# A nanobody against methylated-DNA–protein-cysteine methyltransferase

The target is a methylated-DNA–protein-cysteine methyltransferase from the Bacteroidota/Chlorobiota group, a protein that repairs DNA by transferring an alkyl group to one of its own cysteines. The site is a largely hydrophobic helical face with a loop alongside it, and the binder is a 121-residue nanobody.

Target sequence: MTETIFYKGIVKSPVGNLEITATDKGVRRIEFLDEPITRIYEMNSQVQKCKQQLQEYFKGTRKLFTIDLDLQGTEFQKLVWMSLLTIPYAVTVSYKFIAKMVGDPNAVRAVGMANNKNNIPIIIPCHRIVGNKGSLTGYAGGLWRKDWLINHELEYSNSEKQLNLF

Starting nanobody: QVQLVESGGGLVQAGGSLRLSCAASGFISDNSMLWWYRQAPGKEREWVAAIYIGTGKTWYADSVKGRFTISRDNAKNTVYLQMNSLKPEDTAVYYCNVIFVGANFSAEDYWGQGTQVTVSA

Numbering is sequential along each chain and follows no antibody scheme. Initially, the nanobody's CDR3 lies along the target's loop from Leu64 to Leu71 and reaches Met82, Leu85, Thr86 and Pro88. CDR1 and CDR2 between them cover the target's Phe97, Lys100 and Met101.

All structures and outcomes here are computed, and none was measured in the lab. Each trial makes substitutions in the incumbent, the best nanobody so far, and is compared with it.

## CDR3 along the target's loop

If N104T goes into the binder, is the predicted complex more or less stable?

Result: Much less stable. The binder's Asn104 rests against the target's Asp68 and forms a backbone-to-backbone hydrogen bond with Leu69. Threonine is also polar but branches next to the backbone. The variant cannot be placed reliably on the target, so its contacts offer no explanation.

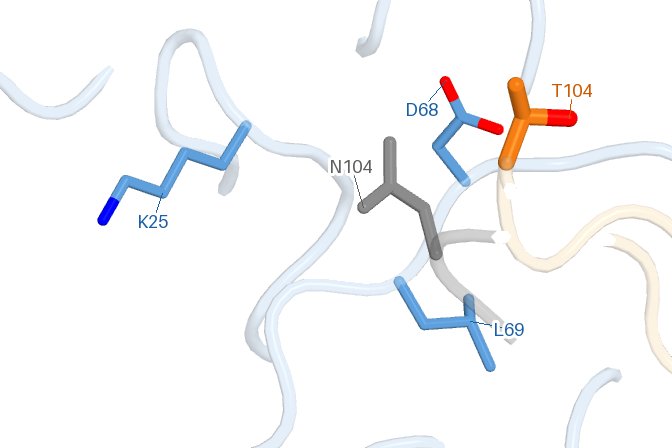
N104T overlaid on the incumbent's pose near the target's Asp68 and Leu69, with the old side chain gray, the new one orange and target residues blue. Only one of the repeated predictions is pictured each time, with dashes for its possible hydrogen bonds; only those that persist from model to model count as bonds in the text.

What does N104T + F105Y + A107T do to predicted affinity?

Result: It lowers it sharply. In the incumbent, the binder's Phe105 lies against the target's Leu69, Leu71 and Met82, and its Ala107 against Leu64. The substitutions add hydroxyl groups beside these nonpolar surfaces, and no dependable arrangement emerges. Since N104T alone already costs heavily, we learn little about the other two.

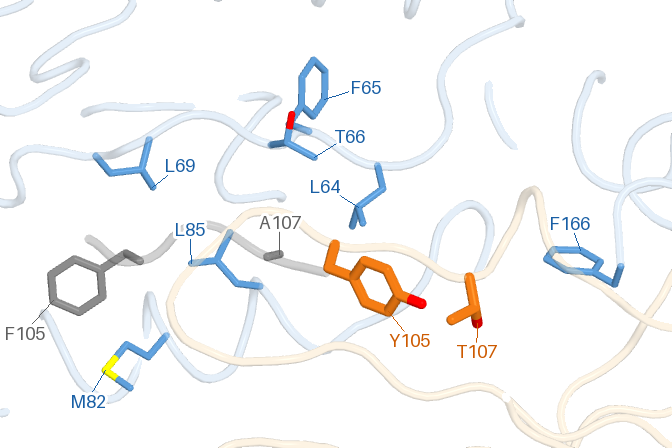
F105Y and A107T overlaid on the incumbent's pose, near the target's Leu64, Leu69 and Met82.

Would A107P be a gain or a loss for modelled binding?

Result: A large loss. The binder's Ala107 meets the target's Leu64 with just a methyl group. Proline is also nonpolar, but its ring restricts the backbone and removes an amide hydrogen. That may disturb the shape of CDR3, although the variant's position is too uncertain to tell.

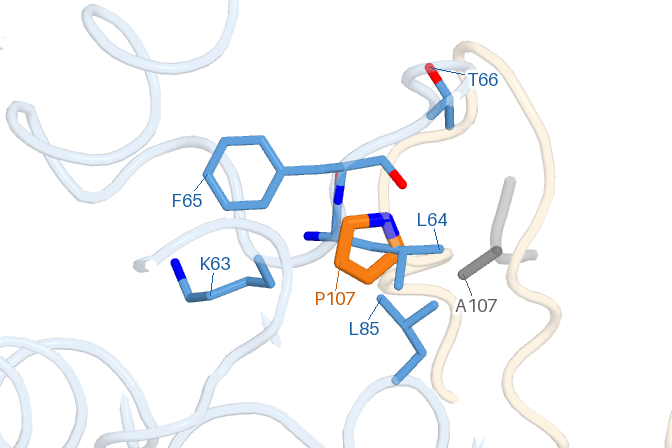
A107P overlaid on the incumbent's pose, beside the target's Leu64, Phe65 and Leu85.

In the model, does F105Y tighten or loosen the complex?

Result: It loosens it greatly. Tyrosine keeps the ring that the binder's Phe105 lays against the target's Leu69, Leu71 and Met82, adding only a hydroxyl. Even so, the model finds no convincing fit, and the contacts do not explain why so small a change costs so much in this background.

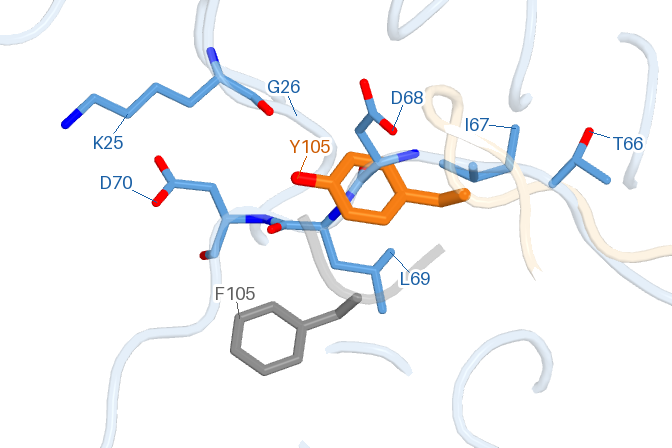
F105Y overlaid on the incumbent's pose, with the target's Ile67, Asp68 and Leu69.

Does N104R impair predicted binding?

Result: Yes, severely. Arginine in place of the binder's Asn104 could in principle form a salt bridge with the target's Asp68, but no trustworthy complex forms to show one. A nearby opposite charge does not guarantee that a long, flexible side chain can pair with it. The starting design remains the incumbent.

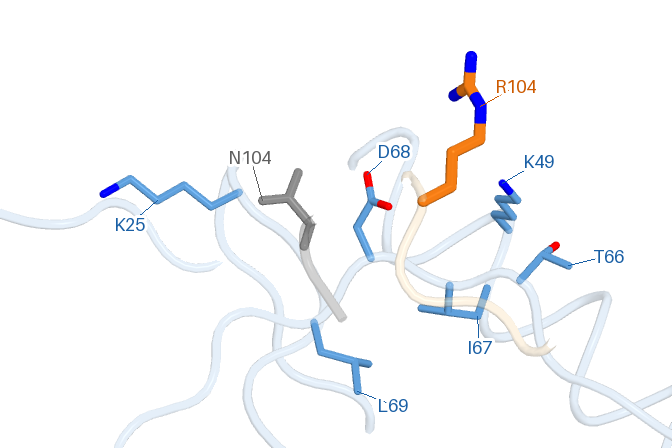
N104R overlaid on the incumbent's pose, among the target's Lys25, Lys49, Asp68 and Leu69.

## The helical face and the neighbouring loop

Might W59V + I99Y + A103Y be expected to bind more poorly?

Result: Yes, much poorer binding is expected. The binder's Trp59, in CDR2, spans the target's Phe97, Lys100 and Met101. In CDR3, Ile99 sits against the target's Thr86 and Pro88, while Ala103 only grazes Asp68. Valine offers far less surface than tryptophan, and the tyrosines need more room. Either effect could matter, but the variant's placement is unresolved and no substitution is isolated.

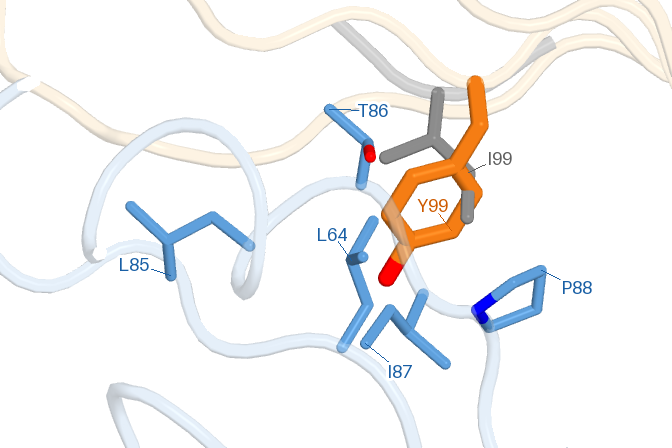
I99Y beside the target's Leu85, Thr86 and Pro88.

With Y52W + I99M + D109K, is the computed complex more or less stable?

Result: About equally stable. In the binder's CDR2, Tyr52 only brushes the target's Met101, whereas Trp52 lies against both Met101 and Thr86. The binder's Met99 keeps isoleucine's contacts with Thr86 and Pro88, and its Val101 gains the target's Met82.

On the other side of the balance, the binder's Lys109 hardly reaches the target's Leu64, which Asp109 touched. The binder's Trp35 also loses its hydrogen bond to the target's Thr86 backbone and its contacts with Ile87 and Val91. These shifts plausibly cancel, and the incumbent stays.

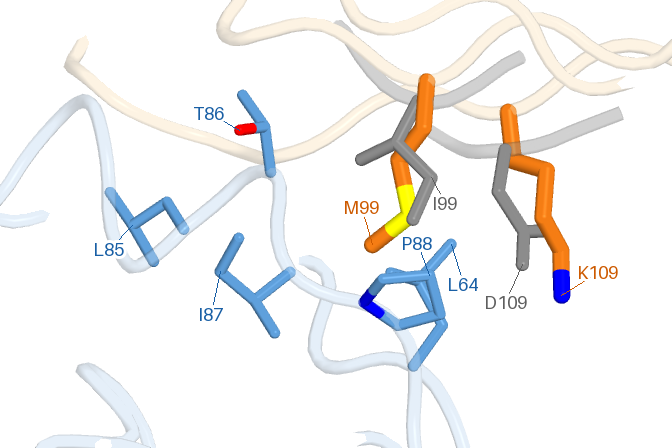
I99M and D109K with the target's Leu64, Thr86 and Pro88.

What does W59M + I99T + N104Y do to modelled affinity?

Result: It lowers it steeply, leaving no credible binding arrangement. Methionine replaces the broad ring facing the target's Phe97, Lys100 and Met101. Threonine puts a smaller, polar group by the target's Thr86 and Pro88, and tyrosine adds bulk by Asp68. Both variants lacking the binder's Trp59 fare badly, which suggests that the ring matters, but both carry other substitutions.

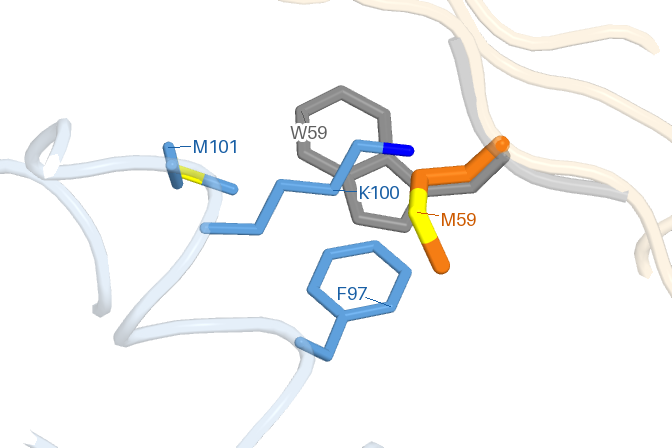
W59M overlaid on the incumbent's pose, facing the target's Phe97, Lys100 and Met101.

Is V101A + F105R + S106A a predicted gain or loss?

Result: A large loss. Alanine shortens the binder's Val101, which touches the target's Leu85. Arginine brings a charge to the nonpolar patch of the target's Leu69, Leu71 and Met82. The binder's Ser106, which skims the target's Thr66 to Asp68, loses its hydroxyl. Weaker hydrophobic packing is a reasonable inference, but there is no reliable structure to confirm it or divide the blame.

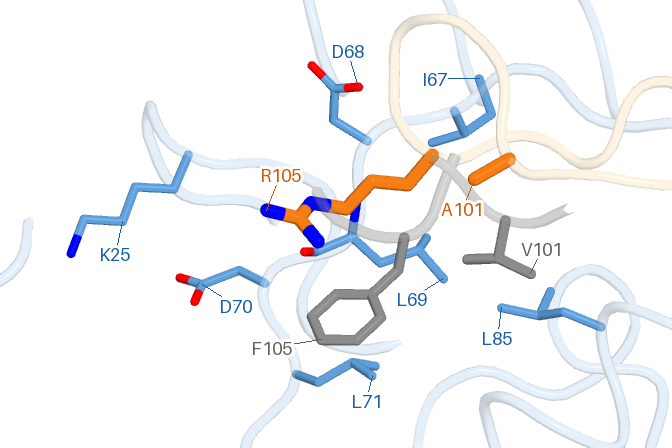
F105R and V101A overlaid on the incumbent's pose, with the target's Leu69, Leu71 and Leu85.

Does V101L tighten or loosen the modelled complex?

Result: It loosens it greatly, and the nanobody no longer settles in a clear position. Leucine is hydrophobic like the binder's Val101, but is longer and branches farther out. The space against the target's Leu85 may therefore select for shape as well as nonpolar character.

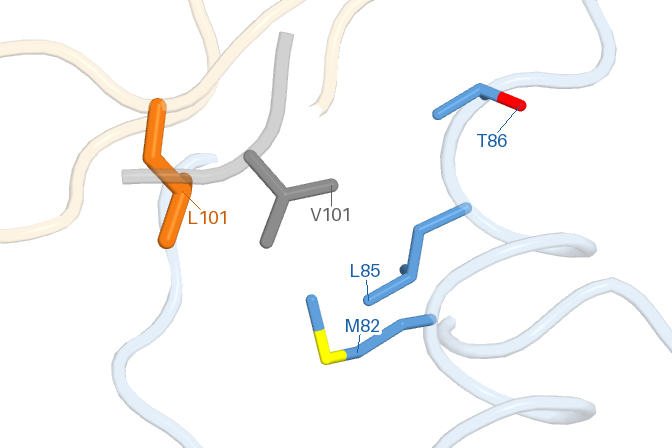
V101L overlaid on the incumbent's pose, near the target's Met82, Leu85 and Thr86.

Does N104F impair binding in the model?

Result: Yes, badly, and the variant's contacts cannot be determined. Phenylalanine replaces the binder's polar Asn104 with a large nonpolar ring beside the target's charged Asp68, a plausible mismatch. Yet threonine and arginine also do poorly on the starting design, so polarity alone cannot account for this position's sensitivity.

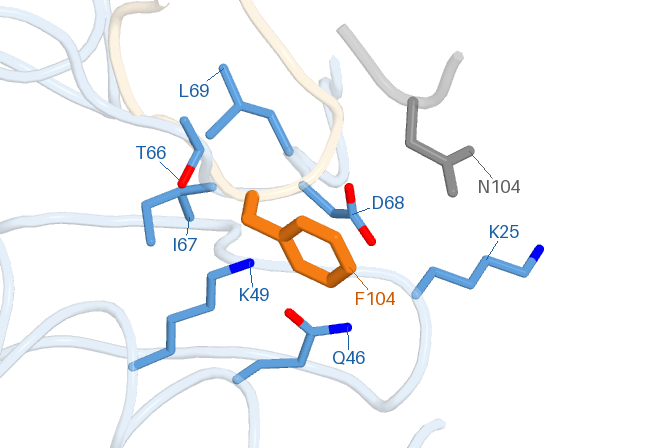
N104F overlaid on the incumbent's pose, near the target's Lys49, Asp68 and Leu69.

## Around the rim of the interface

Might the D109E variant be expected to bind more poorly?

Result: No; it is predicted to bind far better, and it becomes the incumbent. Glutamate keeps the negative charge of the binder's Asp109, in CDR3, and extends it by a methylene group. Both residues touch the target's Leu64. Elsewhere, the binder's Asn31 in CDR1 gains contact with the target's Met82. The longer side chain may let the nanobody seat itself better, though these modest changes do not explain the size of the gain.

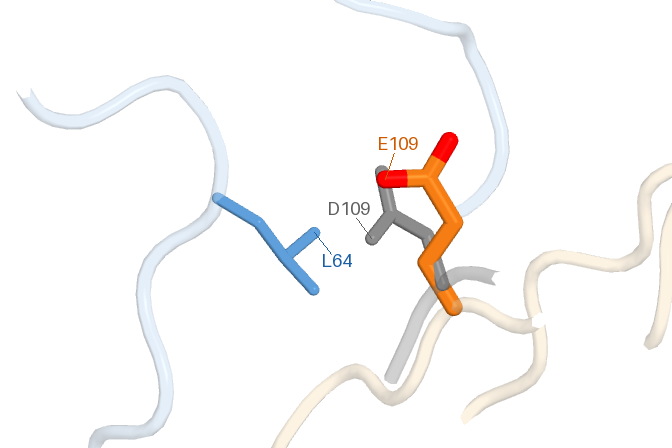
D109E beside the target's Leu64.

If K57A + N104T + F105Y goes into this incumbent, is the predicted complex more or less stable?

Result: Much more stable, and all three substitutions are carried forward with D109E. The binder's Ala57, in CDR2, still touches the target's Lys100, but no longer sets one positive charge beside another. The binder's Thr104 keeps the backbone hydrogen bond to the target's Leu69 and adds a hydrogen bond to Asp68. Its Tyr105 covers the target's Leu69, Leu71 and Met82, as phenylalanine did. Farther away, the binder's framework Trp47 picks up the target's Leu163 and Leu165, and its Thr55 reaches Val102.

Recall that N104T and F105Y each cost heavily on the starting design. Their effect evidently depends on context, here the presence of Glu109 and Ala57. Relief of charge repulsion is an attractive explanation, but K57A is never tested alone, so the credit belongs to the combination.

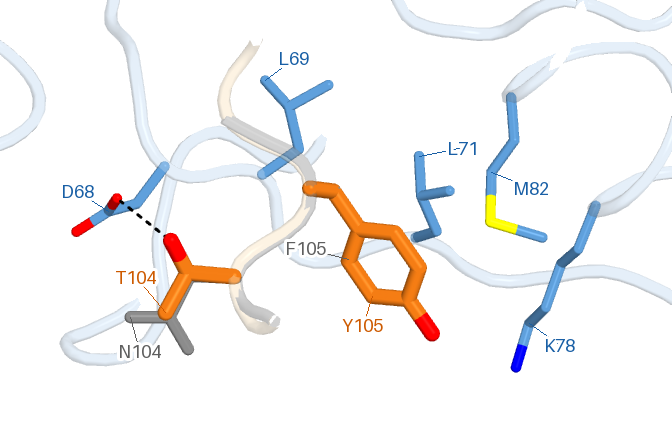
F105Y and N104T with the target's Asp68, Leu69, Leu71 and Met82.

What does T55Y do to predicted affinity?

Result: It lowers it greatly. The binder's Thr55, in CDR2, hydrogen-bonds to the backbone of the target's Met101 and touches Val102 and Gly103. Tyrosine lies against Met101 and Gly103 but gives up the hydrogen bond and Val102, probably because its hydroxyl sits too far out. The binder's Trp47 also loses the target's Leu163.

The binder's Met33 regains the target's Thr86, and its Trp35 recovers the Thr86 hydrogen bond and contact with Ile87, but these do not compensate.

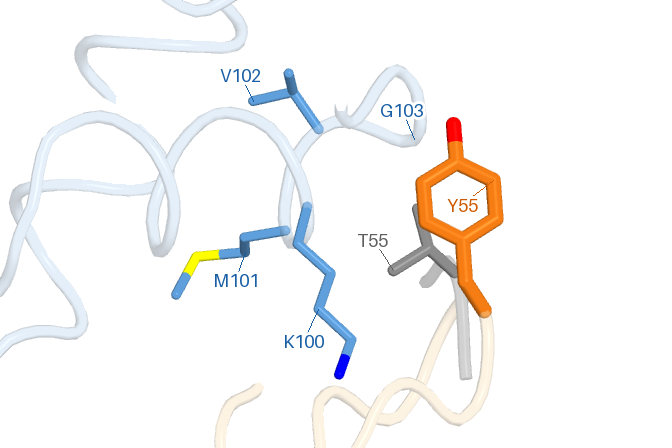
T55Y beside the target's Lys100, Met101, Val102 and Gly103.

Would A107W be a gain or a loss for computed binding?

Result: A large loss, with no well-defined complex. Tryptophan could offer the target's Leu64 more nonpolar surface than the binder's Ala107 does, but it needs much more room. Together with the proline and threonine variants, this suggests that the position prefers a small residue that lets CDR3 keep its shape.

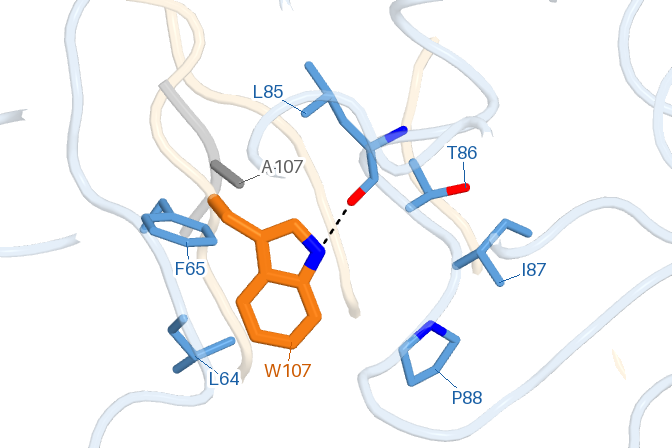
A107W overlaid on the incumbent's pose, near the target's Leu64, Leu85 and Pro88.

In the model, does N31S + S32Q + T58A tighten or loosen the complex?

Result: It loosens it greatly. In the binder's CDR1, Ser31 gives up asparagine's contact with the target's Met82 and only brushes Thr86, while Gln32 loses serine's faint touch on Thr86. In CDR2, Ala58 lacks the backbone hydrogen bond that Thr58 made to the target's Lys100. Alanine has the same backbone atoms, so the loop has probably shifted.

Consistent with that, the binder's Thr55 loses its hydrogen bond to the target's Met101 and its contact with Val102. The binder's Trp47 loses Leu163 as well. Gains by its Trp35, on the target's Val91 and Phe97, and its Glu44, on Asn158, fall short. No single substitution can be blamed.

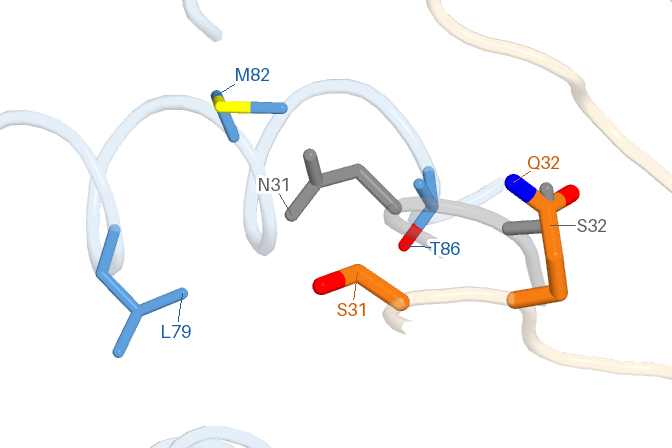
N31S and S32Q near the target's Leu79, Met82 and Thr86.

## The interface as a whole

The best design carries K57A + N104T + F105Y + D109E. It has a confidently modelled interface and is predicted to bind far better than the starting nanobody.

Final nanobody: QVQLVESGGGLVQAGGSLRLSCAASGFISDNSMLWWYRQAPGKEREWVAAIYIGTGATWYADSVKGRFTISRDNAKNTVYLQMNSLKPEDTAVYYCNVIFVGATYSAEEYWGQGTQVTVSA

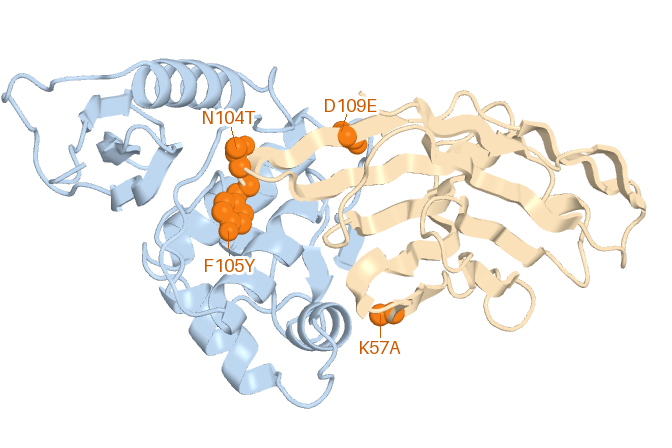
The whole final complex, with the target pale blue, the binder pale orange and the side chains that differ from the start as orange spheres.

Along the target's loop, the predictions favor a closely fitted CDR3. The binder's Thr104 hydrogen-bonds to the target's Asp68 and Leu69, and its Ser106 to the backbone of Ile67. An aromatic ring at binder position 105 covers Leu69, Leu71 and Met82, while the small Ala107 meets Leu64. Threonine at 104 and tyrosine at 105 are favored only as tested together with Ala57 and Glu109. Glutamate is preferred to aspartate at 109, although it is not among the final design's clear contacts.

On the helical face, the models favor keeping the binder's Val101 against the target's Met82 and Leu85, a medium-sized nonpolar residue at 99 against Thr86 and Pro88, and Trp59 across Phe97, Lys100 and Met101. CDR2 does best with uncharged Ala57 beside the target's Lys100 and with the hydrogen bonds of Thr55 and Thr58 intact. The binder's Trp35 and Trp47 extend the nonpolar surface to the target's Pro88, Leu163 and Leu165.

The predictions disfavor extra bulk at binder positions 55, 101 and 107, proline at 107, and arginine or phenylalanine at 104. Even conservative substitutions need to be judged in the sequence that will carry them.